# Side-chain swaps in an antibody Fv against an Acidianus oxidoreductase

The surface covered by this antibody took in the N-terminal strand of its target, an oxidoreductase from Acidianus, along with neighbouring strands, the start of a helix and a loop rich in aromatic residues. It offered exposed hydrophobic side chains, acidic groups and backbone edges available for hydrogen bonding.

Target sequence: MELIITLEGSSENPNIKIGDQTITAKEAYNKGPLYAFYISIPHCILMITNEILNRENKAFDFKIVAKYKLKEDIAYFGNFVIDHIDIDIISNYDSEYLKNLIEIIKSQCPIYLSLSDKININYSST

Starting Fv: VH: EVKLLESGGGLVKPGGSLKLSCTASGITLSKYYLSWVRQIPEKRLEWVASISPDGTTDYPDSVAGRFTISRDNVRNILYLQMSSLRSEDTALYYCARGSSFQYWGQGTLVTVSS VL: DIVMTQAAFSNPVTLGTSASISCRSTKSLVNSYGATFLYWYLQKPGQSPQLLIYQLLFLNSGVPNRFSSSGSGTDFTLRISRVEAEDVGVYYCAQFFELPFTFGGGTKLEIK

Predicted complex (target, then binder):
């Protein structure tokens, strides 16, 4: 089972596609701690991406797709455990740039550094 | 591939008893939440029993005291012992695996008729 | 007991268009940390039910992402974009927020 979340637009308050709805990141954070957990991981990555692009005077035009894969049922009804999180960074920059960008993100994102054994980051060059 | 197969359904008179079995291939049942769900033809689904990995059982009031869910971990079989059967227990009985009923069998028909 | 309510039929749909199926609960299905204990199942003709959506947001393995759901506490919608012939069947919502677990009466999706 997996949850798919798509972030696009501004880095500060991106649009979040989750389930059948599109809401802003600020609206998503107001829905409680579970939504905050889902949003904060790709959102941190998006914000660090914007910082890197700004330092290089490059246009920020990025989309992030985050997929939360669940482990099978563990013990009790209604519980779940996230097995891993797949992040795909989607942009029109070339593959060599995106590959290097990902290495910088992995070195600078506190959320990634804290949870790296569960987070996989890939790219798609359009 | 996960497959679940129910058996033991049939025709029985009111007040009678049946024991349903659910066999599984491709998985070990002992690690999973297991359930029985019944469907009156062309009507709503009704949850009737669950057993957790640690052996805790739950039932709705409609069957509590009459139905018993159990599991044989060695033979990898789930059971539903039904007693004091009533006409309203007539349904197709499914076994389901997982806390969100991720896998379902094909069902076994129980008919309670005088 | 939490009662789950669905209309028995959806409006017939043309292949390739979107469909929506509504479900309502008599009690909020949102727990203290924000999880929604709302589940969607599809029963195709002559088949057993199959899980589509886990806890409002999670797609079961093998379910295409043209299926999605949304809701707020007591009002829920399953959306199917680009309906295909294989989507025909009865759609059930269910709550696993509290015992006894309960299902909606089912909504039949029909193709024009």
């Amino acid at each position: 089972m997996e949850l798919i979340i798509t972030l696009e637009g501004s880095s500060e308050n991106p649009n979040i596609k989750i389930g059948d709805q599109t809401i802003t990141a600020k609206e998503a954070y107001n829905k409680g701690p579970l939504y905050a957990f889902y949003i904060s991981i790709p959102h941190c990555i998006l914000m660090i991406t914007n910082e890197i692009l700004n330092r290089e005077n490059k246009a920020f035009d990025f989309k992030i797709v985050a997929k939360y894969k669940l482990k099978e049922d563990i013990a009790y009804f209604g519980n779940f455990v996230i097995d891993h999180i797949d992040i795909d960074i989607i942009s029109n920059y070339d593959s060599e740039y995106l590959k290097n960008l990902i290495e910088i993100i992995k070195s600078q994102c506190p959320i990634y550094l804290s949870l790296s054994d569960k987070i996989n980051i890939n790219y798609s060059s359009t | 591939e996960v497959k679940l197969l129910e058996s033991g359904g049939g025709l029985v008179k009111p007040g009678g008893s049946l024991k349903l079995s659910c066999t599984a291939s491709g998985i070990t049942l002992s690690k999973y939440y297991l359930s029985w769900v019944r469907q009156i033809p062309e009507k709503r689904l009704e949850w009737v029993a669950s057993i957790s990995p640690d052996g805790t059982t739950d039932y709705p009031d409609s069957v509590a005291g009459r139905f018993t869910i159990s599991r044989d971990n060695v033979r990898n079989i789930l059971y539903l012992q039904m007693s004091s059967l009533r006409s309203e227990d007539t349904a197709l009985y499914y076994c389901a695996r997982g806390s969100s009923f991720q896998y379902w069998g094909q069902g076994t028909l129980v008919t309670v008729s005088s | 007991d939490i009662v789950m309510t669905q209309a028995a039929f959806s409006n017939p749909v043309t292949l390739g268009t979107s469909a929506s199926i509504s479900c309502r609960s008599t009690k909020s299905l949102v727990n203290s940390y924000g999880a929604t204990f709302l589940y969607w199942y599809l029963q195709k003709p002559g088949q057993s039910p199959q899980l589509l959506i886990y806890q409002l947001l999670f797609l079961n393995s093998g379910v295409p992402n043209r299926f999605s759901s949304s809701g707020s506490g007591t009002d829920f919608t399953l959306r199917i974009s680009r309906v295909e012939a294989e989507d025909v069947g009865v759609y059930y919502c269910a709550q696993f927020f509290e015992l006894p677990f309960t299902f909606g009466g089912g909504t039949k999706l029909e193709i024009k």

Nothing described here was measured; every structure and every effect on binding is a computed prediction. Antibody residues carry the prefix VH or VL and are numbered sequentially along each chain, while residues without a prefix belong to the target. Each trial was made on the parent sequence, meaning the best design up to that point.

## Trial 1: VH G98N and VL L59M

VH G98, in CDR-H3, only grazed target D73, and VL L59, in CDR-L2, made a backbone-to-backbone hydrogen bond with E2. Set against the starting sequence, the double variant showed superior predicted binding and became the parent.

VL M59 kept the backbone bond, while VH N98 lay in light contact with I74. These contacts did not explain the gain, and neither swap could be credited alone.

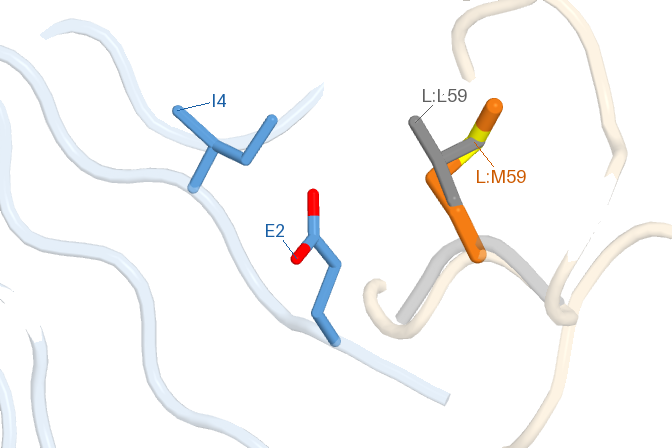
VL L59M beside target E2 and I4, with the old side chain in gray, the new one in orange and target residues in blue. Throughout, dashed lines are the polar contacts of just the one model drawn; some don't hold up in repeat predictions, and the text doesn't count them.

## Trial 2: VH S99I and VL F37N

VH S99 of CDR-H3 rested against target F77, and VL F37 of CDR-L1 against G78. With both swaps in place, predicted binding fell, and they were discarded.

VH I99 reached both F77 and G78, but VL N37 had no stable contact, and VL Y54 lost its hydrogen bond to the N79 backbone. Removing an aromatic face from this loop was a plausible cause, although the branched isoleucine may also have fitted poorly.

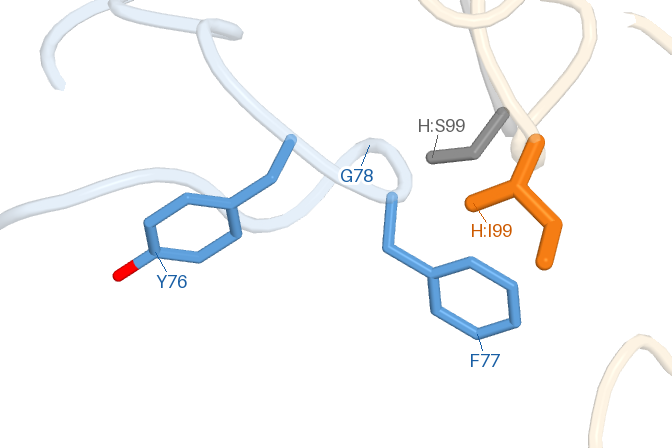
VH S99I with target Y76, F77 and G78.

## Trial 3: VL Y33N

VL Y33, in CDR-L1, lay against target L34 and hydrogen-bonded to it backbone to backbone. Compared with the parent sequence, the swap was predicted to preserve affinity, and the parent was retained.

Asparagine kept both interactions. This suggested that the main chain mattered more here than the aromatic ring.

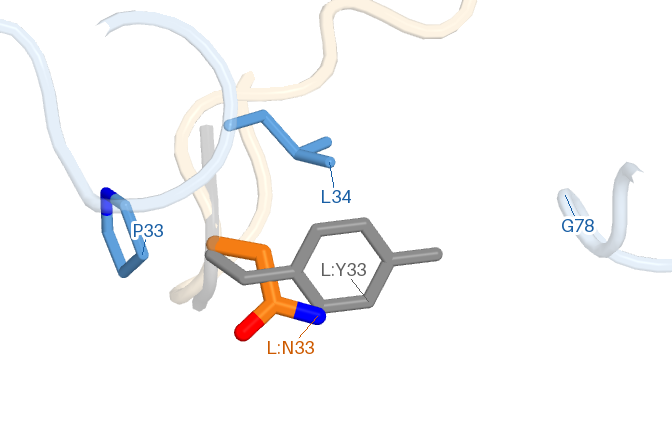
VL Y33N with target P33, L34 and G78.

## Trial 4: VL A35L and VL L57I

VL A35 of CDR-L1 was only just in reach of target L34, while VL L57 of CDR-L2 leaned on I18. Predicted binding went down for this pair, which was dropped.

VL L35 now pressed on L34, and VL I57 touched L3, I18 and Y35. However, the backbone bond from VL Y33 to L34 disappeared, as did the contact of VL Y54 with L70. The added bulk may have displaced CDR-L1, so that new hydrophobic contact came at the expense of existing interactions.

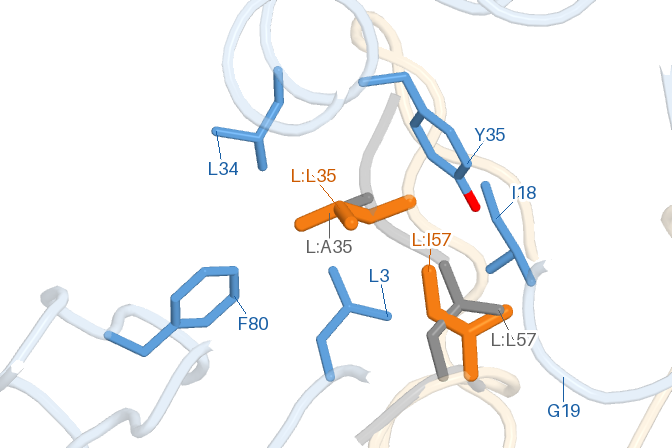
VL L57I and VL A35L with target L3, I18, L34 and Y35.

## Trial 5: VH P53Q

VH P53, in CDR-H2, made marginal contact with target A75. In predicted binding, the variant was indistinguishable from the parent sequence, which stayed in place.

Glutamine hydrogen-bonded to the A75 backbone and lay against Y76, and new bonds formed from VH S99 to the Y76 backbone and from VL S61 to E72. Such bonds may have done little more than replace those made with water.

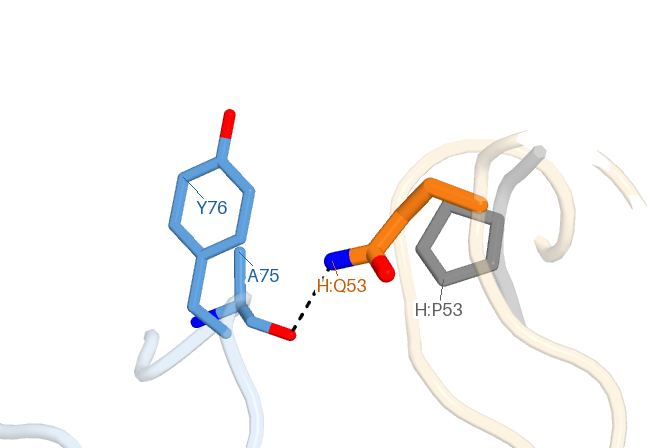
VH P53Q with target A75 and Y76.

## Trial 6: VL Y33R

The parent still had tyrosine here, with its side-chain and backbone contacts to target L34. With VL Y33R in place, modelled binding stayed level, and the swap was not kept.

Arginine maintained both contacts and extended to P33, while VL Y54 lost touch with L70. Tolerance of such different side chains again pointed to the backbone bond.

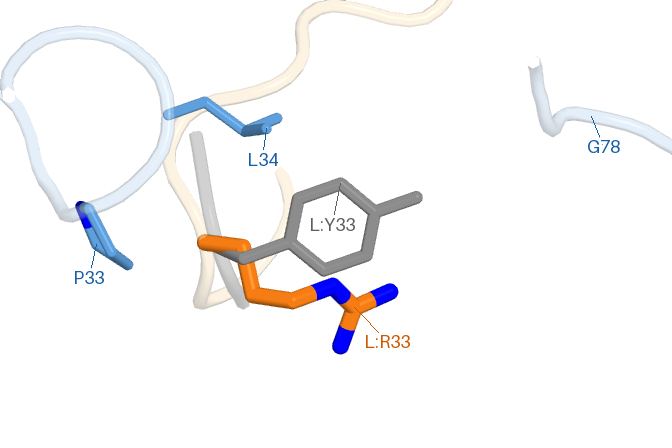
VL Y33R with target P33, L34 and G78.

## Trial 7: VL S61G

VL S61, in CDR-L2, hydrogen-bonded to the backbone of target M1. Relative to the parent sequence, glycine was predicted to leave affinity about the same, so serine stayed.

VL G61 merely brushed M1. The lost bond, to a chain terminus that is probably mobile, appeared to be worth little.

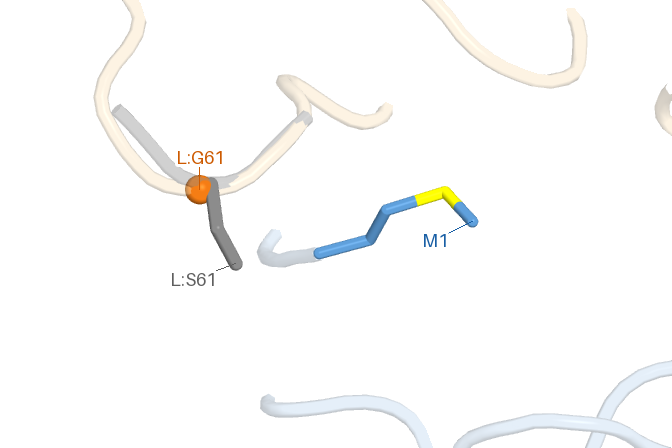
VL S61G with target M1.

## Trial 8: VL F37W and VL S61R

Before these swaps, VL F37 covered target G78 and VL S61 bonded to the M1 backbone. Predicted binding stayed put, and neither was carried forward.

VL W37 spanned F77 and G78, and VL R61 formed a salt bridge with E72. The cost of desolvating the charges may have offset that attraction, or the swaps may have cancelled each other.

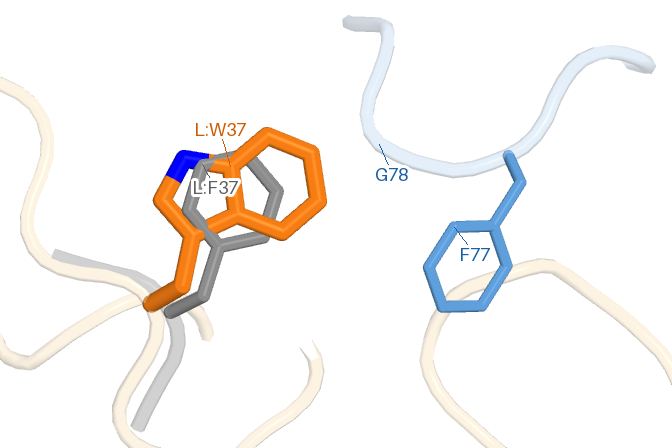
VL F37W with target F77 and G78.

## Trial 9: VH L29I and VL F58I

VH L29, in CDR-H1, had no persistent target contact, whereas VL F58, in CDR-L2, lay among E2, L3, Y38 and L70. Set against the parent sequence, this variant was superior in predicted binding and replaced it.

VH I29 remained off the interface. VL I58 settled against M1, L70 and F80, while VL L51 and VH Q102 lost contact with M1. Elsewhere, VH N98 gained a hydrogen bond to E72, and VH Y32 shifted from D73 to I74. A compact aliphatic group may have suited the hydrophobic patch better than a ring, though an indirect effect of VH I29 could not be excluded.

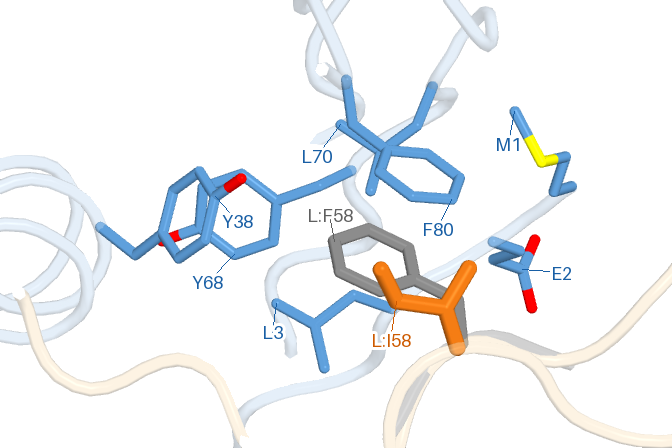
VL F58I with target M1, E2, L3, Y38, L70 and F80.

## Trial 10: VH N98D and VL F101S

VH N98 now touched and hydrogen-bonded to target E72, and VL F101 of CDR-L3 lay against F77. With these swaps in place, computed binding fell, and the parent was retained.

VH D98 put a negative charge next to E72, and VH S100 lost its backbone bond to that residue. VL S101 no longer held F77. Charge repulsion and lost aromatic packing were both reasonable explanations, and the trial did not separate them.

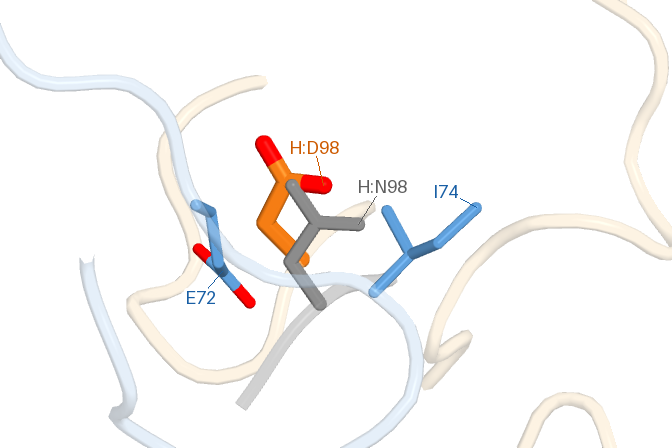
VH N98D with target E72 and I74.

## Trial 11: VL G34E and VL Y54E

VL G34 of CDR-L1 skimmed target K31 and Y35, and the framework residue VL Y54 rested on M1 and F80. Compared with the parent sequence, the pair was predicted to reduce affinity and was set aside.

VL E34 touched K31 without a salt bridge, and VL E54 still met M1 and F80. Hydrogen bonds from VH S100 to E72 and from VL Y33 to L34 were lost. A carboxylate was probably unwelcome beside hydrophobic residues and near E72, and replacing the glycine may have strained CDR-L1.

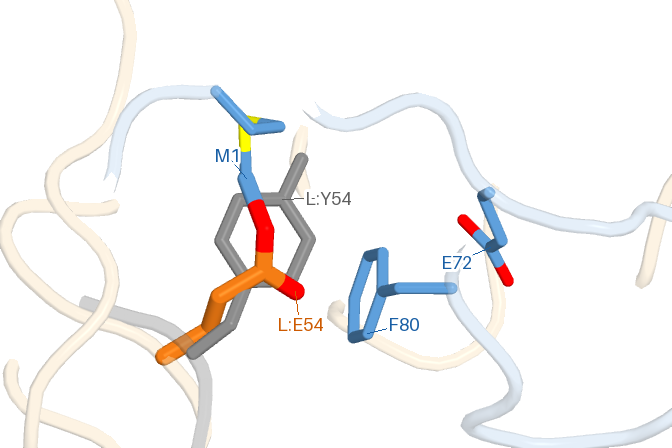
VL Y54E with target M1, E72 and F80.

## Trial 12: VL Y33W and VL M59P

VL Y33 touched target P33 and L34 and bonded to the L34 backbone, while VL M59 paired with the backbone of E2. Predicted binding went down, so the parent sequence stood.

Tryptophan kept the interactions with L34, but proline lost the bond to E2. Hydrogen bonds from VH N98 to E72 and from VH S99 to G78 also vanished. Proline lacks an amide hydrogen and restricts the main chain, making it the likelier culprit, especially as VL position 33 had tolerated other swaps.

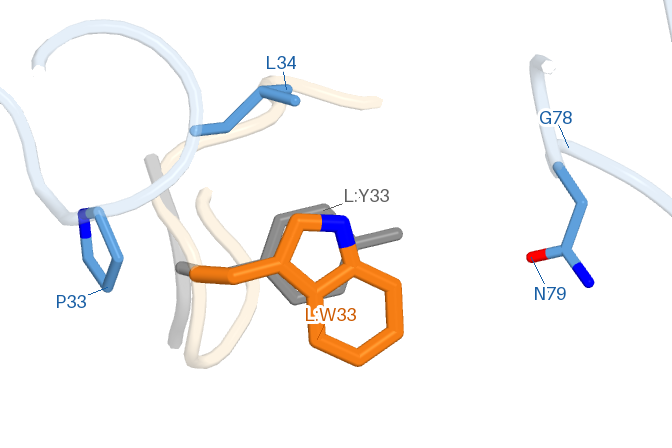
VL Y33W with target P33, L34, G78 and N79.

## Trial 13: VL F96I

VL F96, in CDR-L3, was one of the aromatic residues around target F77. The variant proved inferior to the parent sequence in predicted binding and was not adopted.

Isoleucine still touched F77, so the loss was not simply one of contact. A broad, flat ring probably complemented the target's phenylalanine better than a branched chain did.

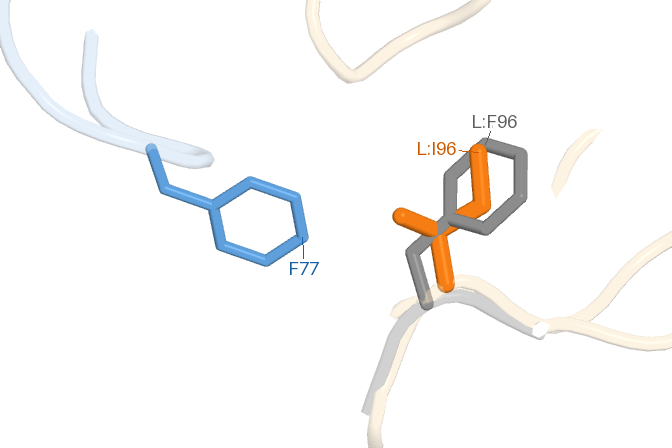
VL F96I with target F77.

## Trial 14: VL L57Y

VL L57 lay against target I18 and Y35. With tyrosine in its place, predicted binding rose, and the variant became the parent sequence.

VL Y57 kept those contacts, added G19 and hydrogen-bonded to Q21 and K31, although VL S70 traded its hydrogen bond with D20 for simple contact. Tyrosine seemed well matched to this site, with its ring on the hydrophobic floor and its hydroxyl at the polar rim.

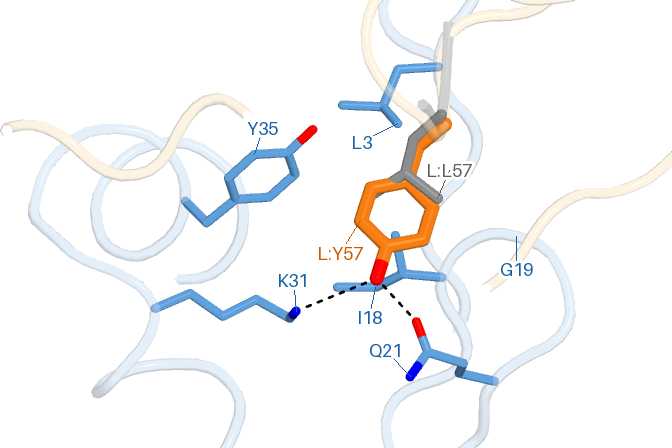
VL L57Y with target I18, G19, Q21, K31 and Y35.

## Trial 15: VL Y54S

In this parent, VL Y54 rested on target F80. The swap was predicted to enhance affinity and was carried forward.

Serine still touched F80. VH K31 gained contact with I74, while VH N98 lost its hydrogen bond to E72. The contacts offered no clear explanation, but a small neutral residue may have relieved crowding without bringing the charge that glutamate had in trial 11.

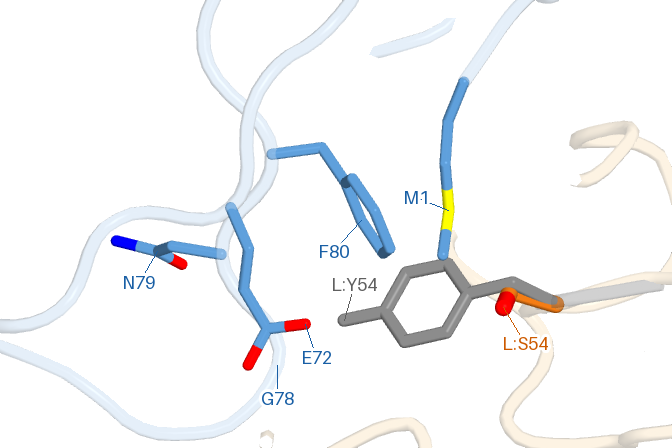
VL Y54S with target M1, E72, G78, N79 and F80.

## Trial 16: VH S99G

By now VH S99 hydrogen-bonded to target E72 and the G78 backbone, and also touched F77. Predicted binding stayed put on changing it to glycine, and serine was retained.

VH G99 made only glancing contact with E72 and F77, and VH Q102 lost contact with M1. The serine's hydrogen bonds apparently gave little net benefit.

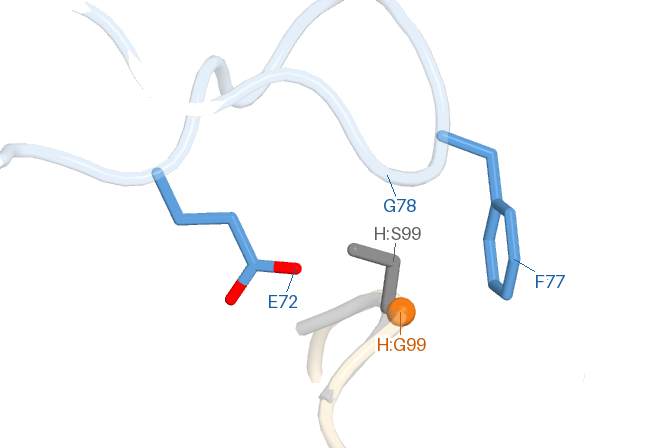
VH S99G with target E72, F77 and G78.

## Trial 17: VH S99N and VL Y57N

VH S99 had the same contacts as before, and VL Y57 covered target I18, G19 and Y35 while bonding to Q21. Set against the parent sequence, the variant had inferior predicted binding and was discarded.

VH N99 kept only F77 and VL N57 only I18, and the backbone bond between VL S69 and D20 was lost. Since glycine had been tolerated at VH position 99, removal of the tyrosine was the more probable cause, though asparagine may also have crowded CDR-H3.

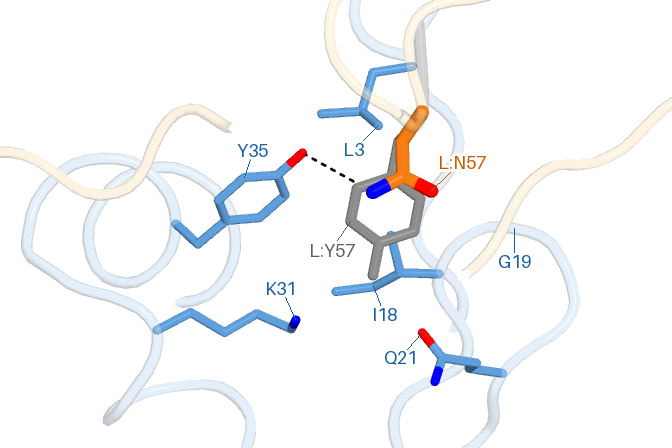
VL Y57N with target I18, G19, Q21, K31 and Y35.

## The final design

The best design was that of trial 15, carrying VH L29I and G98N with VL Y54S, L57Y, F58I and L59M. Its predicted binding was far better than that of the starting Fv, and its interface was modelled with confidence.

Final Fv: VH: EVKLLESGGGLVKPGGSLKLSCTASGITISKYYLSWVRQIPEKRLEWVASISPDGTTDYPDSVAGRFTISRDNVRNILYLQMSSLRSEDTALYYCARNSSFQYWGQGTLVTVSS VL: DIVMTQAAFSNPVTLGTSASISCRSTKSLVNSYGATFLYWYLQKPGQSPQLLISQLYIMNSGVPNRFSSSGSGTDFTLRISRVEAEDVGVYYCAQFFELPFTFGGGTKLEIK

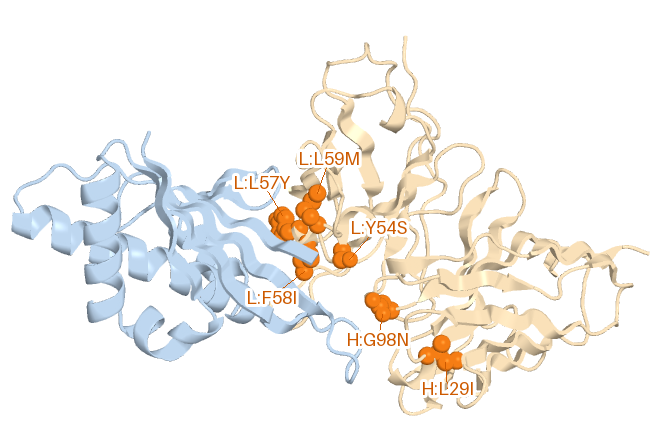
The final complex, with the target in pale blue, the Fv in pale orange and the side chains that differ from the start as orange spheres.

## What the target wants from a binder

The predictions favored an aromatic surround for target F77 and G78, supplied by VL F37, F96 and F101 and VH Y33, with the clearest evidence for VL F96. At the patch formed by I18, Y35 and Q21, they favored tyrosine at VL position 57. Near F80, they favored a small neutral residue at VL position 54 and, less certainly, isoleucine at VL position 58 against M1 and L70. Neutral polar residues in CDR-H3 suited E72.

Backbone bonds from VL Y33 to L34, VL M59 to E2 and VL S69 to D20 appeared worth preserving, since each was missing from at least one variant with weaker predicted binding. The predictions argued against proline at VL position 59, extra bulk at VL positions 34 and 35, and acidic residues near E72, although each was tested only alongside another swap. Extra polar contacts from VH position 53 or VL position 61 brought no predicted gain.